The target is a tail fiber assembly protein from Enterobacterales.

Target sequence: MKYCALNNGFYRDTTPDDKIPGNVVHISDDEGKRILDSQINGRIQPGDDGFPVLVPYPELTKDERQERAEQKRRSLKSVADTEIEWRQYAVERGKATEEEAAALIAWQDYRLDLMRVDTSKPVWPTPPGEQAS

Starting nanobody, numbered sequentially: QVQLQESGGGLVQPGGSLRLSCIASGRDFEKLSVGWFRQVPGKERTFVSGINKSGIITYYVNSVKGRFTISRDRAKNTVYLQMNSLKPEDTAVYYCAAIDKGGSPKYWGQGTQVTVSS

Here is the predicted structure of the unmutated complex.
Amino acid sequence: MKYCALNNGFYRDTTPDDKIPGNVVHISDDEGKRILDSQINGRIQPGDDGFPVLVPYPELTKDERQERAEQKRRSLKSVADTEIEWRQYAVERGKATEEEAAALIAWQDYRLDLMRVDTSKPVWPTPPGEQAS
Amino acid sequence: QVQLQESGGGLVQPGGSLRLSCIASGRDFEKLSVGWFRQVPGKERTFVSGINKSGIITYYVNSVKGRFTISRDRAKNTVYLQMNSLKPEDTAVYYCAAIDKGGSPKYWGQGTQVTVSS
Repeated sequence: MKYCALNNGFYRDTTPDDKIPGNVVHISDDEGKRILDSQINGRIQPGDDGFPVLVPYPELTKDERQERAEQKRRSLKSVADTEIEWRQYAVERGKATEEEAAALIAWQDYRLDLMRVDTSKPVWPTPPGEQAS
Repeated sequence: QVQLQESGGGLVQPGGSLRLSCIASGRDFEKLSVGWFRQVPGKERTFVSGINKSGIITYYVNSVKGRFTISRDRAKNTVYLQMNSLKPEDTAVYYCAAIDKGGSPKYWGQGTQVTVSS
């Protein structure tokens, strides 16, 4: 198996070198298969010697994970605010169904729990209507 | 499961007061929100007041605001509706309901009659 560092490309030994855009290194078919099969664990890229290497995918930083959790909380709060607003209006005017009034109280409890989530170690409450019946 | 019993209904003159109780049997009542509903014969049952599981958040229909007060005693598994300045239009059967985590009024009491008349 041939590898071209210029384009990060793997080729069969039978592929003519004039069809490959740069210099090649030779790797055994077993080693090439082993590297290609490992792509679920990282990116394949050229090493300094022109041979292919597997580089792990970057993990999110602690700050990036917390920022994503804060974004999720804002999004979930926006949904809860919508579900509360129209139900509260209906309840106050005596126009809510039994189900609408009960759901208002549950959405308010959900929103309270949501605002208390520790976004550095989030445990998300389940919204109303998503509970097992 | 949870079983509910209302009490404290009766006959009262306009301007009078009553205190309704919703007493729960069974475990986990303290984890449920509670609503009071009322029904006039021939009409649908309508919401009156609600209280969340912690007791911090309360709701009222506008027609009872300032007259009715909902509260709960978590140690006694009881929710109260204090009804002051009662009017003839408050005449109804009053029901309490326990609200599950999904937001459904799943458990109902049998009701207690409140009659406001001269």

All structures and binding outcomes here are computed, and none has been measured experimentally.

## Mutant 1

The p.Ser33Asp, p.Val34Arg, p.Ser104Phe mutant is predicted to be far less able to bind, with no reliable pose. In CDR1, Ser33 originally hydrogen-bonds to target Asp109, so an aspartate there could bring repulsion. Val34 and CDR3's Ser104 only graze the target, and their bulkier replacements may not fit.

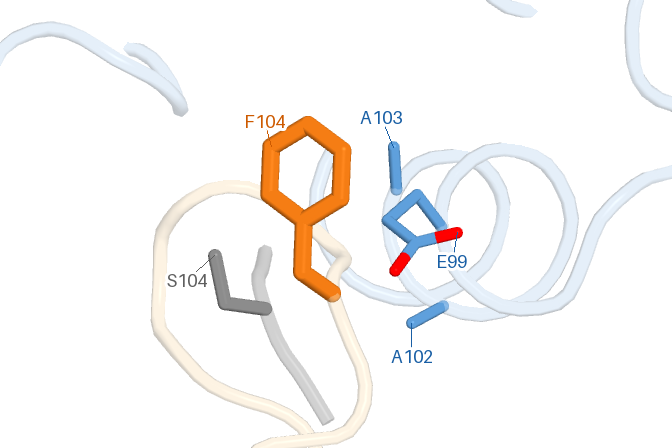
Overlay of p.Ser104Phe on the earlier pose near target Glu99, Ala102 and Ala103, with the old side chain gray, the new orange and the target blue. Throughout, dashed lines are the polar contacts of just the one model drawn; the text goes by what most predictions agree on, which may be fewer bonds.

## Mutant 2

Note on p.Gly50Tyr, p.Ile51Glu and p.Tyr59Trp in CDR2: predicted binding drops sharply, and no dependable complex emerges. Gly50 and Ile51 lie near target Ile105, while Tyr59 rests on target Gln88, Leu104, Ile105 and Gln108. Larger rings and a new charge may be too much for this partly hydrophobic patch.

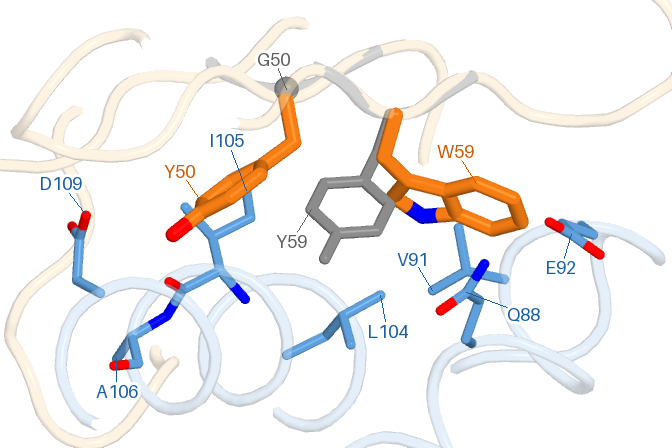
Overlay of p.Tyr59Trp and p.Gly50Tyr on the earlier pose near target Gln88, Leu104 and Ile105.

## Mutant 3

Our model suggests that p.Gly50His with p.Ile57Leu hinders recognition of the target. His50 gains packing on target Leu104 and Ile105 and a hydrogen bond to Gln108, and Leu57 extends from target Gln108 to Leu112. Elsewhere, binder Lys53 and Pro105 lose some packing, but the contacts do not clearly explain the decline.

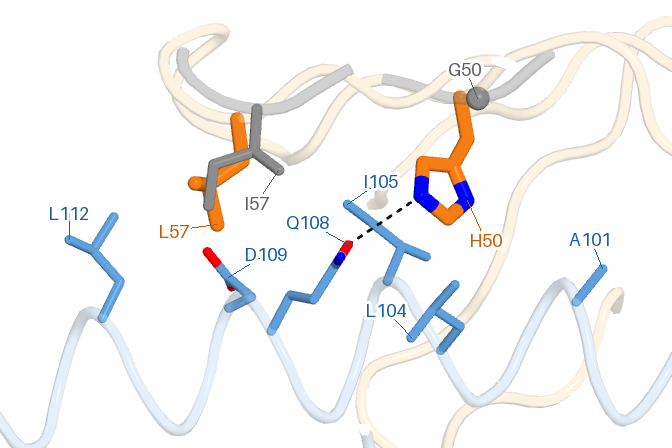
Substitutions p.Ile57Leu and p.Gly50His beside target Leu104, Ile105, Gln108 and Leu112.

## Mutant 4

The p.Asp100Ser, p.Gly102Ser mutant is expected to bind about as well as the starting design, which remains the working design. CDR3 position 100 has no lasting target contact either way. Ser102 keeps glycine's backbone hydrogen bond to target Gly129, an interaction that needs no side chain.

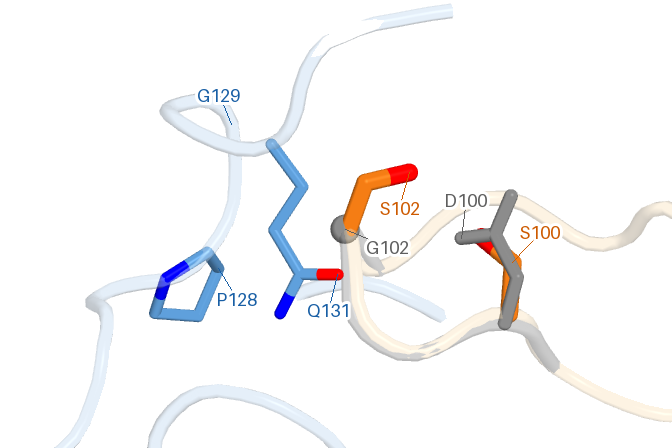
Substitutions p.Gly102Ser and p.Asp100Ser near target Pro128, Gly129 and Gln131.

## Mutant 5

Note on p.Asn52Gly, p.Gly102Val and p.Gly103Asp: modelled binding goes down. Gly52 lacks the amide that hydrogen-bonds to target Asp109. Val102 and Asp103 lose their backbone bonds to target Gly129 and Ala103, respectively. New backbone bonds from binder Lys53 and Lys101 apparently do not compensate.

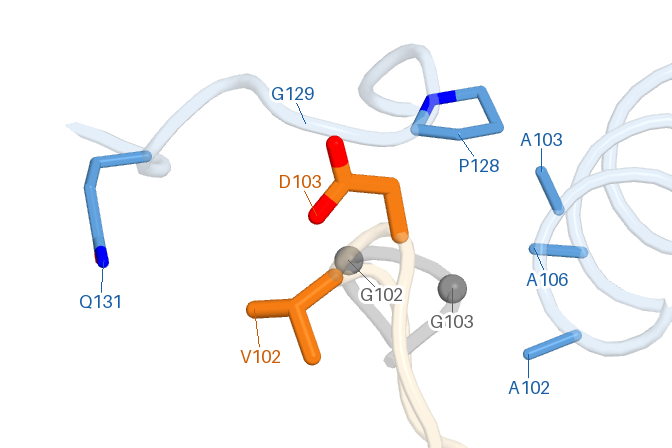
Substitutions p.Gly103Asp and p.Gly102Val near target Ala103, Ala106 and Gly129.

## Mutant 6

Our model suggests that p.Asn52Lys with p.Lys101Leu severely hinders recognition, leaving no credible pose. Lysine might seem a natural partner for target Asp109, but it may be too long for the space Asn52 occupies. Leu101 also replaces a side chain resting on target Gln131.

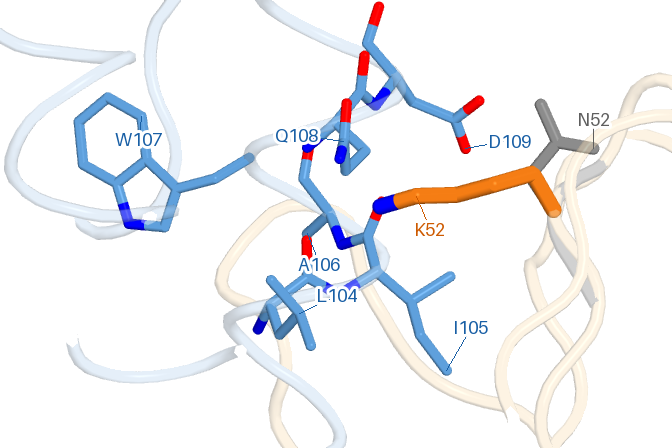
Overlay of p.Asn52Lys on the earlier pose near target Ile105, Gln108 and Asp109.

## Mutant 7

The p.Asn52Lys, p.Gly102Ile mutant is predicted to be much less able to bind, and its pose is unresolved. The recurrence casts suspicion on Lys52, although branched Ile102 could also disturb the backbone bond to target Gly129.

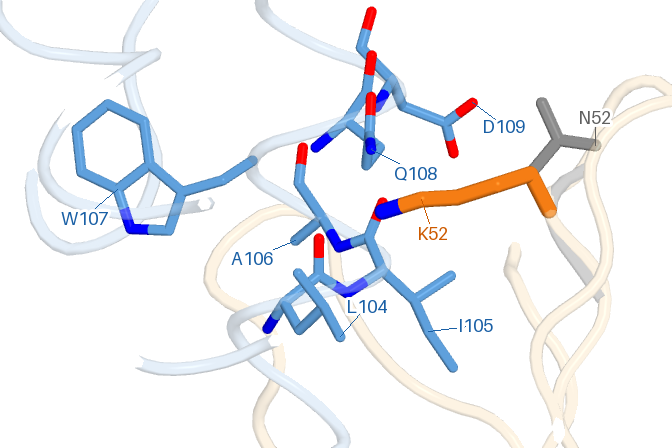
Overlay of p.Asn52Lys on the earlier pose beside target Leu104 through Asp109.

## Mutant 8

Note on p.Gly102Ser and p.Pro105Leu: predicted binding goes up, and this becomes the working design. Ser102 retains the bond to target Gly129. Leu105, like proline, lies against target Glu98 and Ala102, where its more flexible hydrophobic side chain may fit better. Neither substitution is tested alone, and the contacts do not explain the gain: binder Ser33 and Ile99 actually lose packing on target Ile105, and binder Gly103 loses its backbone bond.

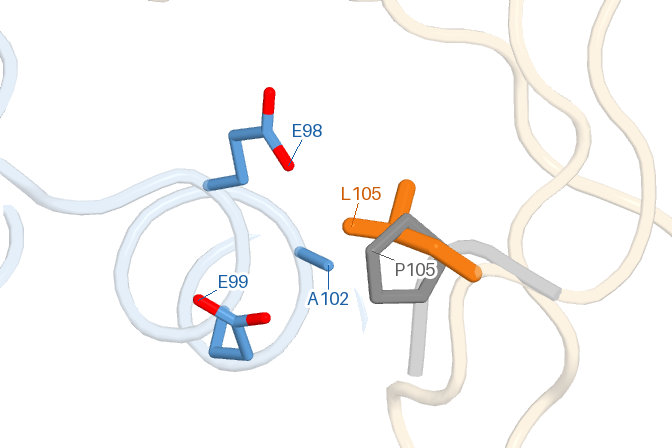
Substitution p.Pro105Leu beside target Glu98, Glu99 and Ala102.

## Mutant 9

Our model suggests that p.Asn52Phe with p.Leu105Asn greatly impairs recognition, with no trustworthy pose. Phenylalanine cannot supply Asn52's hydrogen bond to target Asp109, and Asn105 puts a polar group where leucine covers target Ala102. Either could be responsible.

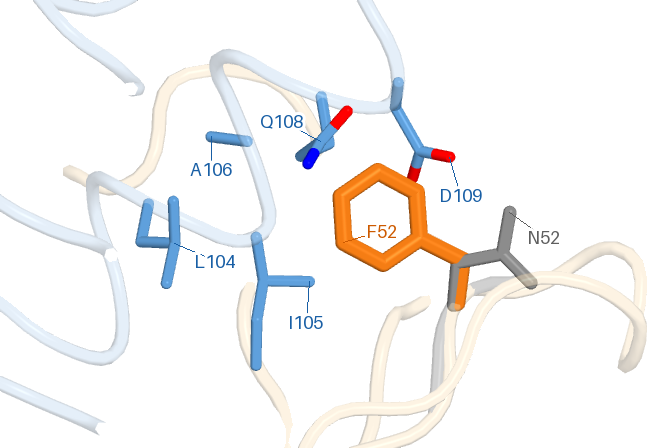
Overlay of p.Asn52Phe on the earlier pose near target Ile105, Gln108 and Asp109.

## Mutant 10

The p.Tyr59Leu, p.Ile99Thr, p.Gly103Arg mutant is expected to bind less well than the working design. Leu59 keeps target Leu104 and Ile105 but loses Gln108, and the smaller Thr99 only brushes target Ala102. Arg103 forms a salt bridge with target Glu99 but approaches the like-charged Arg87. Binder Ser102 also loses its backbone bond.

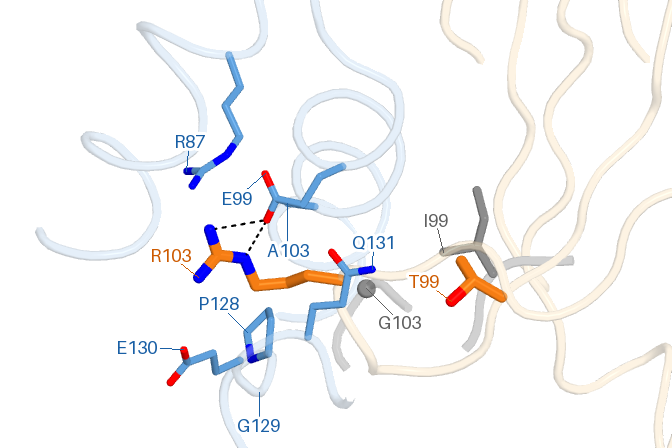
Substitutions p.Gly103Arg and p.Ile99Thr near target Arg87, Glu99 and Ala103.

## Mutant 11

Note on p.Asn52Tyr, p.Tyr59Thr and p.Ile99Met: computed binding falls steeply. Tyr52 trades the hydrogen bond to target Asp109 for packing on Ile105 and Gln108. Thr59 seems too short to cover the helix as tyrosine does. Met99 adds contact with target Ile105, evidently without offsetting these changes.

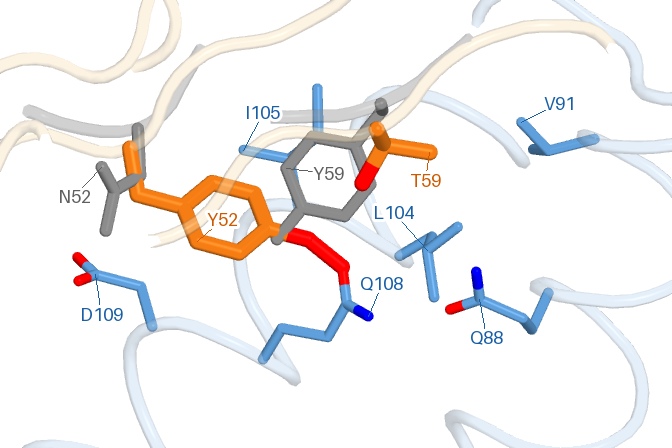
Substitutions p.Asn52Tyr and p.Tyr59Thr near target Leu104, Ile105, Gln108 and Asp109.

## Mutant 12

Our model suggests that p.Ile99His, p.Ser102Gly and p.Leu105Met together strongly hinder recognition. His99 gains a hydrogen bond to the backbone of target Ala102, but Gly102 loses the bond to target Gly129. Met105 and framework Arg45 both stop packing on target Glu98. Glycine makes the Gly129 bond in the starting design, so that loss probably depends on the surrounding loop.

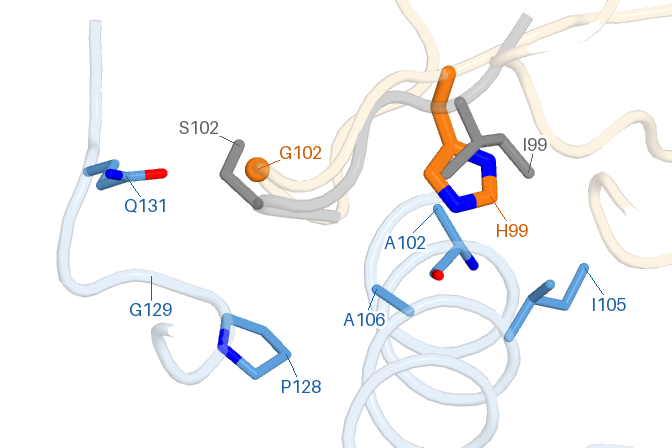
Substitutions p.Ile99His and p.Ser102Gly near target Ala102, Ile105 and Gly129.

## Mutant 13

The p.Ile56Asp, p.Ile57Leu, p.Tyr59Phe mutant is predicted to be better able to bind, and becomes the working design. Where Ile56 only grazes target Arg116, Asp56 forms a salt bridge. Leu57 settles on target Gln108 and Leu112, and Phe59 preserves the ring's packing without the hydroxyl. Binder Lys53 gains a salt bridge to target Asp109 as Ser33 loses its hydrogen bond there. Better charge pairing and hydrophobic fit are plausible reasons, but no substitution is isolated.

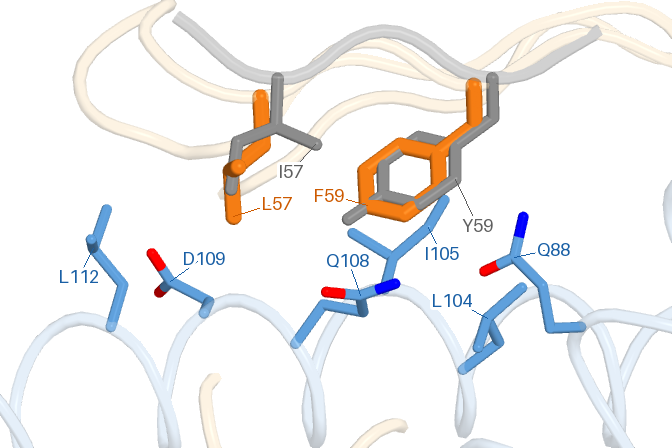
Substitutions p.Tyr59Phe and p.Ile57Leu beside target Leu104, Ile105, Gln108 and Leu112.

## Mutant 14

Note on p.Lys53Tyr, p.Leu57Val and p.Lys101Tyr: predicted binding declines. Tyr53 still touches target Asp109 but, being uncharged, gives up the salt bridges to Asp109 and Asp113. The shorter Val57 loses packing on target Gln108 and Leu112. Position 101 stays peripheral, so the CDR2 losses seem the likelier cause.

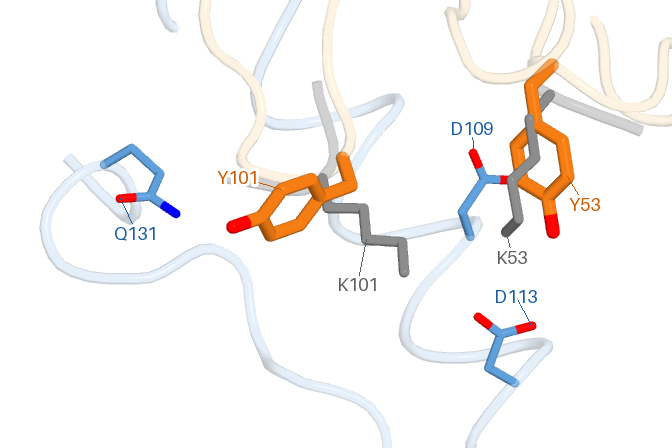
Substitutions p.Lys53Tyr and p.Lys101Tyr near target Asp109, Asp113 and Gln131.

## Mutant 15

Our model suggests that p.Leu57Ile, p.Ile99Leu and p.Asp100Gly together greatly weaken recognition. Ile57 loses target Leu112, while Leu99 adds target Ile105. Binder Phe47 slips off that isoleucine, and Lys53 loses its salt bridge to target Asp109. Gly100 has no stable contact and may loosen CDR3, but the contacts only partly explain so large a drop.

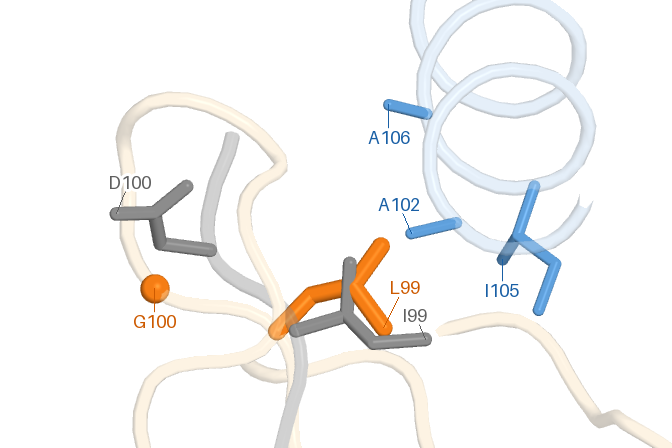
Substitutions p.Ile99Leu and p.Asp100Gly near target Ala102, Ile105 and Ala106.

## Mutant 16

The p.Phe59Trp, p.Leu105Lys mutant is expected to be less able to bind. Trp59 keeps phenylalanine's packing and adds a hydrogen bond to target Gln108. Lys105, despite the nearby acid, holds no lasting contact where leucine covers target Glu98 and Ala102. That lost packing is a plausible cause.

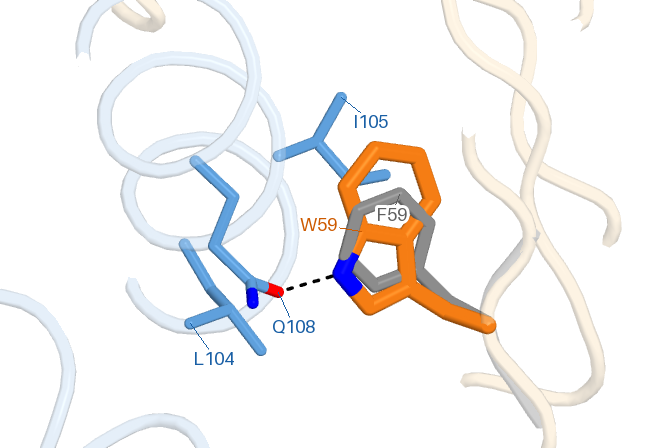
Substitution p.Phe59Trp beside target Leu104, Ile105 and Gln108.

## What the predictions favor

The best design is mutant 13, carrying p.Ile56Asp, p.Ile57Leu, p.Tyr59Phe, p.Gly102Ser and p.Pro105Leu. It is predicted to bind far better than the start, with a confidently modelled interface.

Final sequence: QVQLQESGGGLVQPGGSLRLSCIASGRDFEKLSVGWFRQVPGKERTFVSGINKSGDLTFYVNSVKGRFTISRDRAKNTVYLQMNSLKPEDTAVYYCAAIDKSGSLKYWGQGTQVTVSS

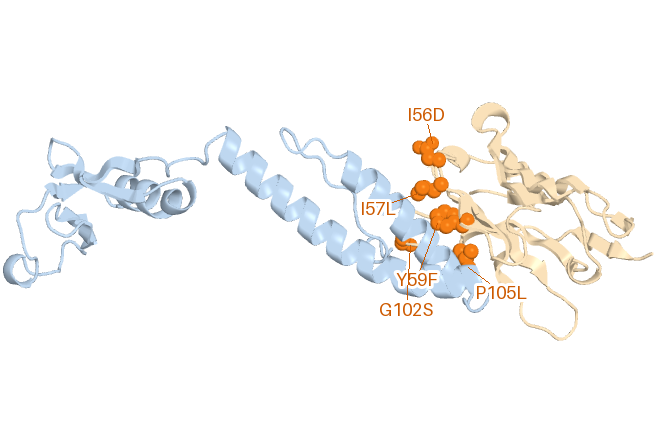
The final complex, with the target pale blue, the binder pale orange and the changed side chains as orange spheres.

In CDR2, the predictions favor a compact hydrogen-bonding Asn52 at target Asp109, a positive Lys53 at target Asp109 and Asp113, and an acidic Asp56 at target Arg116. Leu57 and an aromatic ring at 59 cover the helix from target Leu104 to Leu112.

In CDR3, they favor aliphatic Ile99 and Leu105 over target Ala102, and a small residue at 102 whose backbone reaches target Gly129. The unchanged framework contributes too: Phe37, Arg45 and Trp108 surround target Glu98, Phe47 covers target Val91, Ala101 and Ile105, and Asn62 and Lys65 engage target Glu92.

The predictions argue against replacing Asn52, adding bulk at binder positions 50 or 102, losing the charge at 53, shrinking 57 or 59, and putting charged residues at 103 or polar ones at 105. Each warning comes from combined substitutions, so it remains an inference.